# Editing a nanobody against UPF0235 protein lam_914

Target, UPF0235 protein lam_914 from Liberibacter: MFIIDVQIISNAKRSGLVSLKILQNSSVYIKIKVNSPPEKGKANQEMIKMLSKILSVKKSSIKIISGERISSKKLHIDANKKDLMEILEQQI

Starting nanobody, numbered sequentially along the chain: QVQLVESGGGLVQPGGSLRLSCAASGFTISDYNMGWYRQAPGKQRELVARFISGVPPVYADSVKGRFTISGDNAKNTVYLQMNSLKPEDTAVYYCNALLADESSGKPHTSYWGQGTQVTVSS

Computed backbone of the complex, before any changes:
């Protein structure tokens, strides 16, 4: 089980990764901007697509476990924690 | 139909430069995890650089500062600018596109080009 904290900025001119922080306790904080509006889960769908690419996991492996309707979210990633941490550390 | 076509390889002297191109068709590069890999004779294929639109690129330590990966969405093409080439960079270079497949029972679908030879020799 691997849980990350994500902040989403909707209605951006261009989608992208804004910041990635990995704390000493292995807590992961990611800020993402998306072009999609926040309504009807569109921003969430674009966030999941971007994280799927970054983490090299299926979109179905990424689930919002809290904050579905707000910008600050917790996500569960159904994949090997060691593999995910290695990918994330390459990104910084 | 997904297709990746690499070009721009060749023979170059140490210290020289080459630009590799990967023209993609059948998909839009901004939707994929794109990458360049290389394989020297007798060695395993290794990641050189990874490109995701809107995300800072990732580079192998051995090429950091010398190689630059970029994408041109209008041409649906990914580039690898290789500067300060060394004999150790001699390899077949492959373009890769990684698609997050939503179909049950299948992992990520990975597409590869045919490869382009880069030879760095005096």

All structures and outcomes here are computed predictions, not laboratory measurements.

## Trial 1: V58N and K106E

With V58N and K106E on the binder, predicted affinity fell far below that of the starting design. In CDR2, V58 had rested against the target's helical Q90 and Q91, while K106 in CDR3 had no stable partner. The variant could not be placed reliably. Polar asparagine may have suited that surface less well than valine, but the edits were not separated.

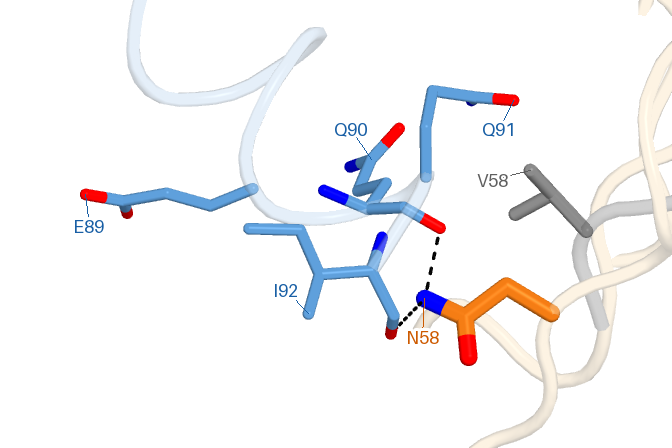
V58N near target E89, Q90, Q91 and I92, with the old side chain gray, the new one orange and target residues blue. Throughout, dashed lines are the polar contacts of just the one model drawn; the text follows the consensus of the predictions, so the two can differ.

## Trial 2: E102W and K106Q

In the presence of E102W and K106Q, modelled binding appeared greatly diminished. Of these CDR3 residues, E102 had only grazed target K58. No dependable pose emerged, although replacing an acid with a bulky aromatic ring plausibly disfavored this lysine-rich stretch of the target.

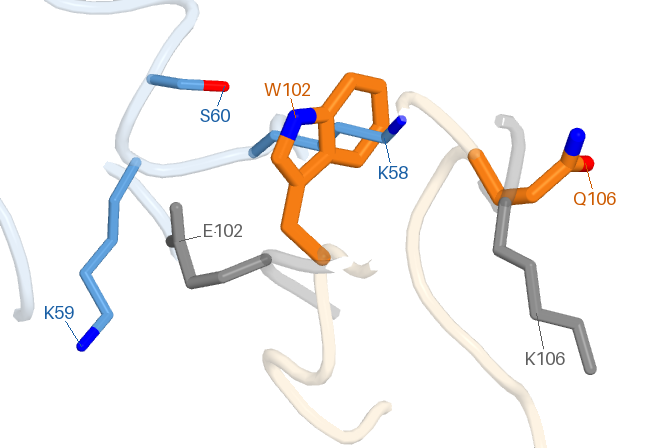
E102W and K106Q laid onto the earlier pose, near target K58, K59 and S60.

## Trial 3: H108R and S110D

What H108R and S110D did to predicted binding was improve it, and both were carried forward. R108 lay against target S56, as histidine had, and position 110 still had no lasting contact. The gains came elsewhere in CDR3: L98 settled against target S56, and E102 formed hydrogen bonds to the backbone and side chain of target S60. The pair may have repositioned the loop.

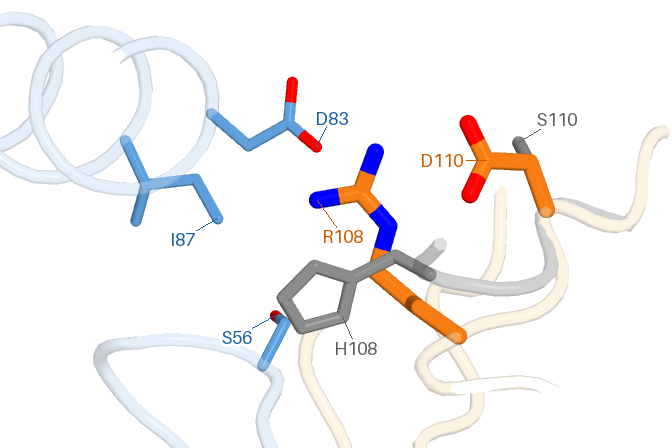
H108R and S110D near target S56, D83 and I87, with the old binder laid onto the new pose.

## Trial 4: S30D and K106E

Against the target, the S30D and K106E variant was predicted to perform better than the best design so far, and both edits were kept. Position 30 in CDR1 retained its backbone hydrogen bond to target K53. Position 106 kept the backbone bond it by then made to target K58. These unchanged contacts did not explain the gain, but added negative charge may have complemented the target's lysines at longer range.

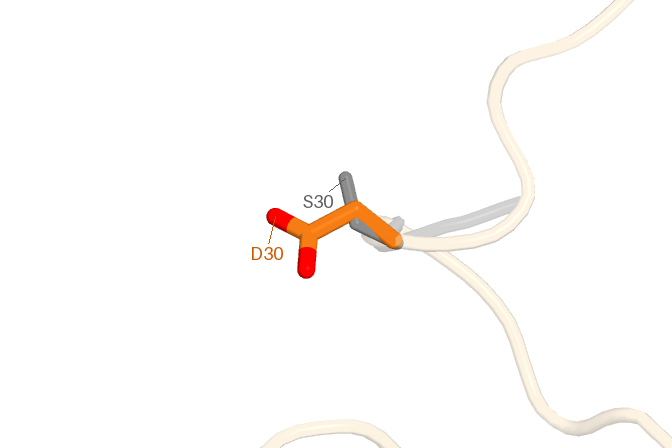
S30D, with no target residue close enough to be drawn.

## Trial 5: E102L and P107I

Once the binder carried E102L and P107I, its expected affinity fell sharply. E102 had lain along target K58 and hydrogen-bonded to the K59 backbone and to S60. Leucine, whose side chain cannot form such bonds, instead met target S56 through packing and a backbone bond. I107 lost proline's faint contact with target K58. Binder A100 also left target V57 and K58, and binder S53 lost its backbone bond to target K53, suggesting a wider shift.

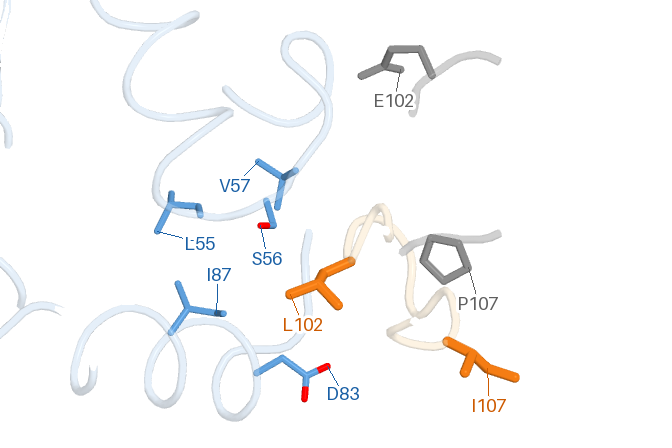
E102L and P107I near target L55, S56, V57, D83 and I87, with the old binder laid onto the new pose.

## Trial 6: L98R and D101G

With L98R and D101G on the binder, computed affinity dropped far below the best design so far. Position 98 traded packing against target S56 for a hydrogen bond to Q90. G101 brushed target S56 and K58, where aspartate had brushed K58.

Binder L47 and R50 both lost target Q90, and binder N33 switched its bond from target S56 to the I54 backbone. New contacts, from binder V55 to target M50 and binder S104 to target D78, evidently did not compensate. Arginine may have displaced the residues already at Q90, while glycine may have loosened CDR3.

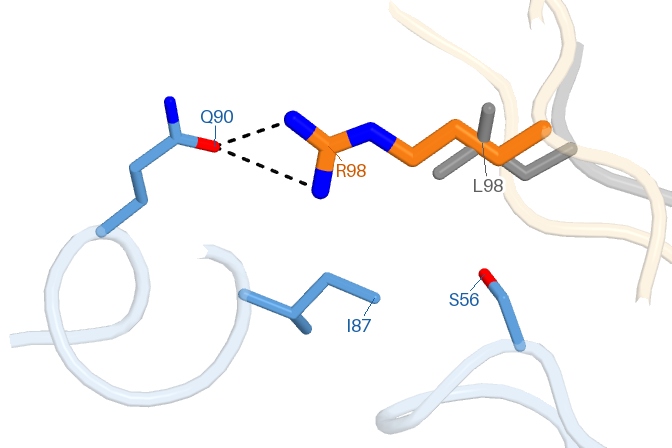
L98R near target S56, I87 and Q90.

## Trial 7: V55Y and A100N

In the presence of V55Y and A100N, predicted binding appeared much weaker. V55 in CDR2 had nestled against the target's hydrophobic L17 and I54, and A100 against V57 and K58. The variant's placement was uncertain. Tyrosine may have been too large for the first site, or asparagine too polar for the second.

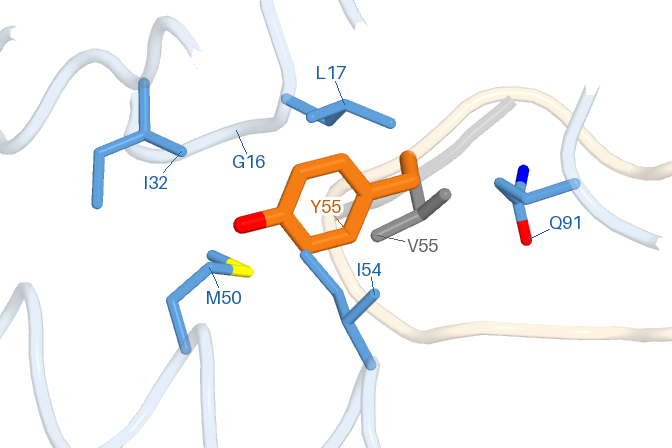
V55Y laid onto the earlier pose, near target G16, L17, I32, M50, I54 and Q91.

## Trial 8: Y32N and N33S

The effect of Y32N and N33S on modelled binding was a large reduction. Position 32 skimmed target K53 before and after. The shorter S33 lost asparagine's hydrogen bond to target S56 and only grazed K53. Binder D30, L98 and A100 also lost their respective contacts with target K53, S56 and K58, so these CDR1 residues may have helped seat both loops.

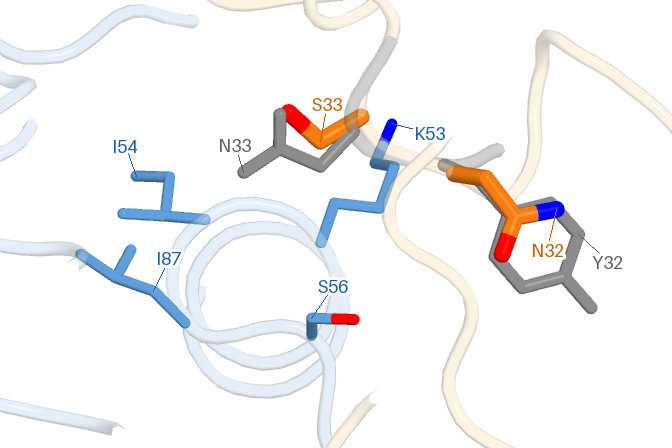
N33S and Y32N near target K53, I54, S56 and I87.

## Trial 9: E102L and S104Q

Against the target, the E102L and S104Q variant was predicted to perform far worse than the best design so far. It removed the glutamate that bonded to target K59 and S60, and changed the serine whose backbone bonded to K58. No trustworthy pose resulted. This echoed trial 5 and pointed toward a need for E102, though E102L again had a companion edit.

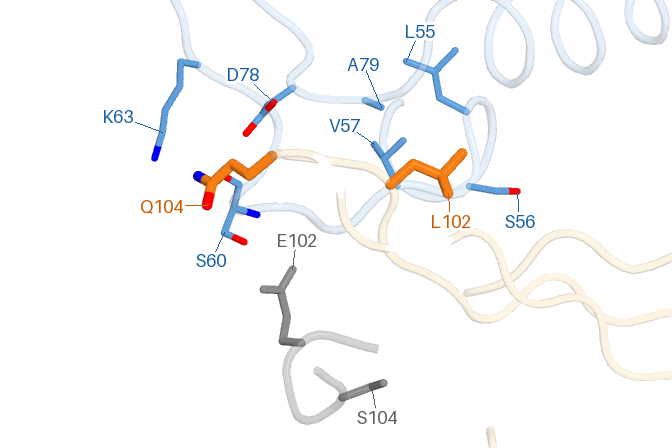
E102L and S104Q laid onto the earlier pose, near target L55, S56, V57, S60, K63, D78 and A79.

## Trial 10: L98M and A100S

When the binder carried L98M and A100S, its expected affinity fell. M98 still lay against target S56. S100 kept alanine's contacts with target V57 and K58 and added hydrogen bonds to the S56 and V57 backbone. Extra bonds thus brought no net benefit, perhaps because burying a hydroxyl cost it its water, or because methionine was more flexible than leucine.

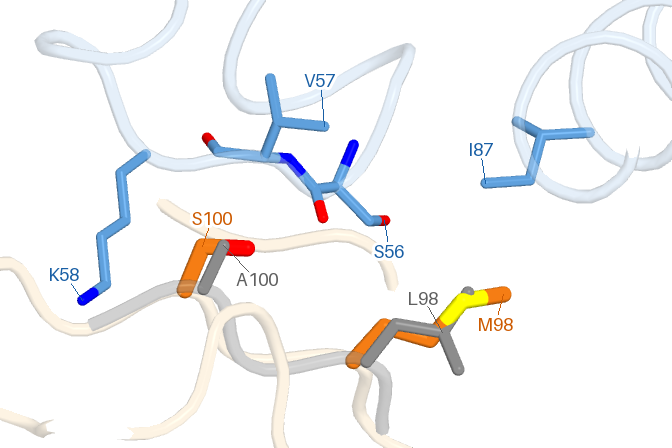
A100S and L98M near target S56, V57, K58 and I87.

## Trial 11: N33Q and A100L

With N33Q and A100L on the binder, predicted affinity rose above the best design so far, and both were carried forward. The longer Q33 kept the hydrogen bond to target S56 and also reached the K53 backbone. L100 covered target S56 as well as V57 and K58, and binder D31 gained a salt bridge with target K49.

Binder L47, S53 and R108 lost their respective contacts with target Q90, K53 and S56. Greater reach and broader nonpolar packing apparently outweighed those losses, though neither edit could be credited alone.

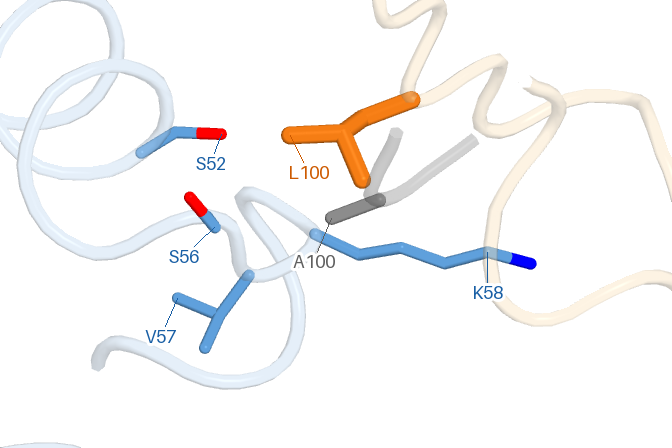
A100L near target S52, S56, V57 and K58.

## Trial 12: Y32T and P56T

In the presence of Y32T and P56T, computed binding appeared severely diminished. Y32 had made only a glancing contact with target K53. P56 in CDR2 had sat against target L17, with a backbone hydrogen bond to Q91. The variant had no reliable placement, possibly because proline's rigid ring had held CDR2 in shape or tyrosine had supported CDR1.

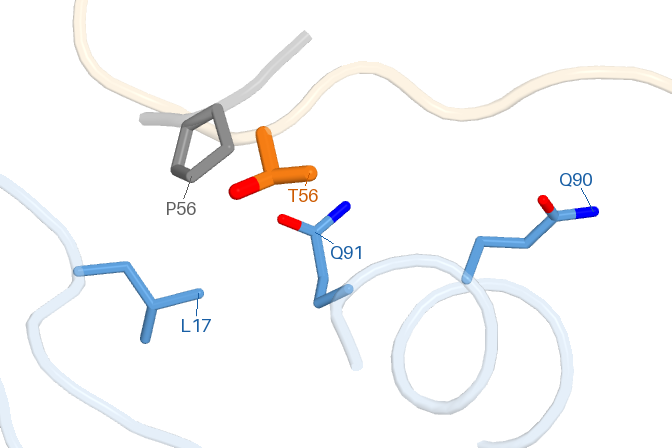
P56T near target L17, Q90 and Q91.

## Trial 13: Y32D and P107Q

What Y32D and P107Q did to predicted binding was reduce it greatly. D32 only skimmed target K53, with no salt bridge, and Q107 lost proline's light touch on target K58. Binder R108 regained target S56, but L98 and L100 both left it, and L100 also left V57. Despite their slight contacts, the tyrosine or proline may have positioned these leucines.

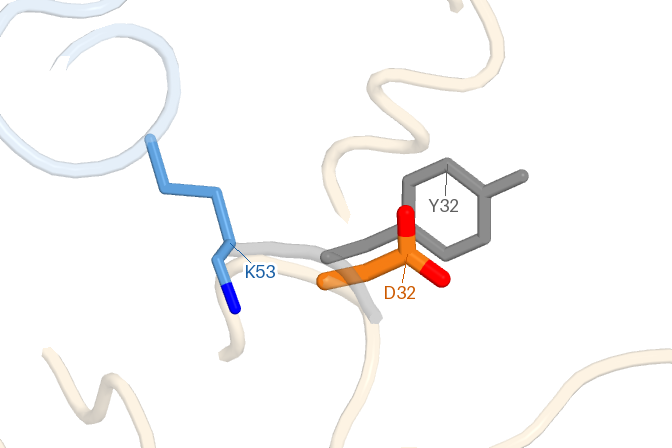
Y32D near target K53.

## Trial 14: D101F and S104I

Against the target, the D101F and S104I variant performed far worse in prediction than the best design so far. D101 had lain at the edge of target K58, to which the S104 backbone had bonded. The new pose was unresolved. Two bulky hydrophobic residues may have distorted this polar part of CDR3, and an acid near the lysine was lost.

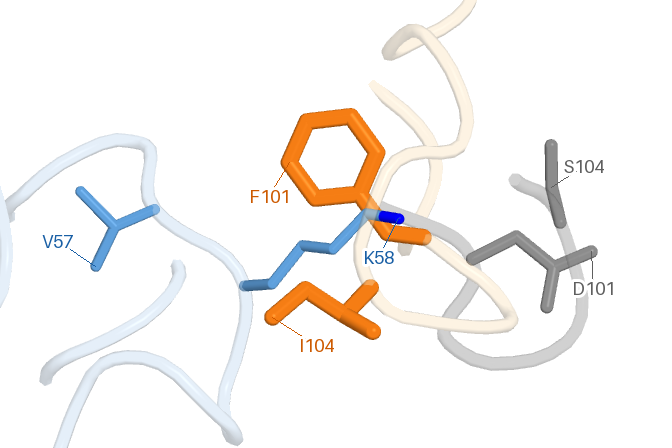
D101F and S104I laid onto the earlier pose, near target V57 and K58.

## Trial 15: Y32W and L98E

Once the binder carried Y32W and L98E, its expected affinity fell steeply. Y32 had grazed target K53 and L98 had leaned on target S56, but the variant found no convincing pose. Tryptophan may have crowded CDR1, or glutamate may have placed a charge where nonpolar packing was preferred.

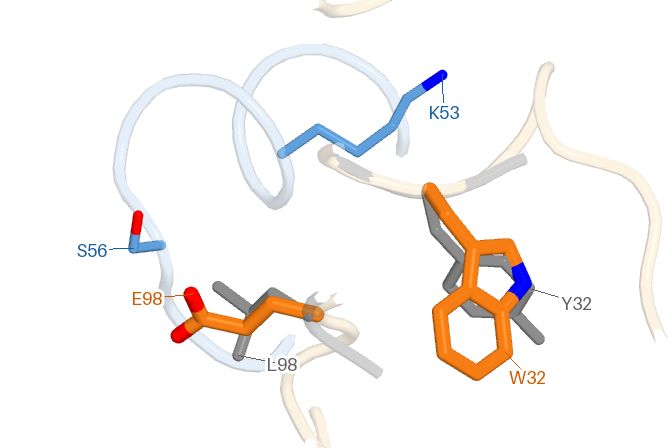
L98E and Y32W laid onto the earlier pose, near target K53 and S56.

## Trial 16: D31N and L100S

With D31N and L100S on the binder, modelled affinity was far below the best design so far. D31N removed the charge behind the salt bridge to target K49. L100S removed the large nonpolar side chain covering target S56, V57 and K58. No pose could be trusted, and either loss could have contributed.

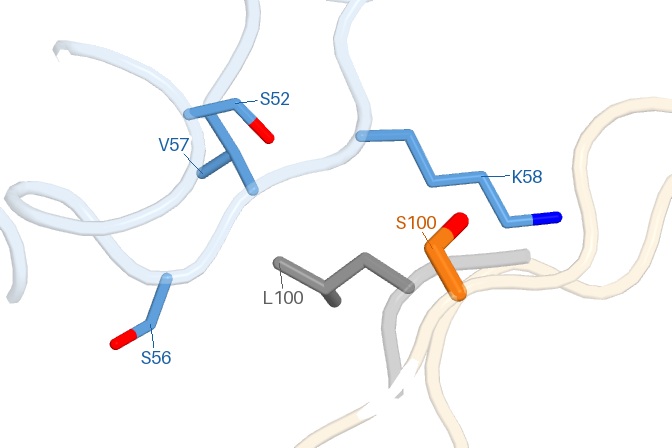
L100S laid onto the earlier pose, near target S52, S56, V57 and K58.

## What the predictions favored

The best design came from trial 11 and carried S30D, N33Q, A100L, K106E, H108R and S110D. It was predicted to bind far better than the start, with a confidently modelled interface.

Final sequence: QVQLVESGGGLVQPGGSLRLSCAASGFTIDDYQMGWYRQAPGKQRELVARFISGVPPVYADSVKGRFTISGDNAKNTVYLQMNSLKPEDTAVYYCNALLLDESSGEPRTDYWGQGTQVTVSS

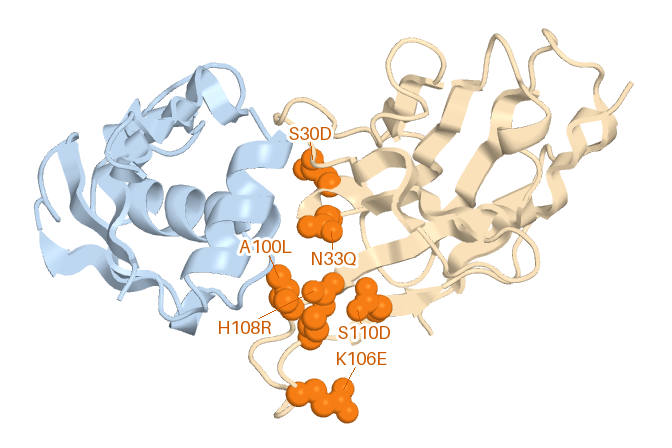
The final complex, with the target pale blue, the binder pale orange and side chains that differ from the start as orange spheres.

Because edits came in pairs, preferences at single positions remained inferences. In CDR1, the predictions favored acids near the target's helical lysines, with D31 paired to K49 and the D30 backbone bonded to K53. They also favored a long amide, Q33, spanning target K53 and S56.

CDR2 supplied nonpolar side chains. I52 met target K53 and I54, V55 met L17, M50 and I54, P56 met L17, and V58 met Q90 and Q91. The backbones of binder G54 and P56 bonded to target L17 and Q91, respectively.

In CDR3, the predictions favored leucines at 98 and 100 over the target's S56 to K58 stretch. Beyond them lay a polar, acidic segment, where E102 bonded to target K59 and S60 and the S104 and E106 backbones bonded to K58.

The changes to avoid were those that put polar or charged residues at the binder's nonpolar contacts, or hydrophobic ones at 101, 102 and 104. Every variant replacing binder Y32 or P107 was also predicted to bind far worse, so even residues with little target contact appeared worth keeping.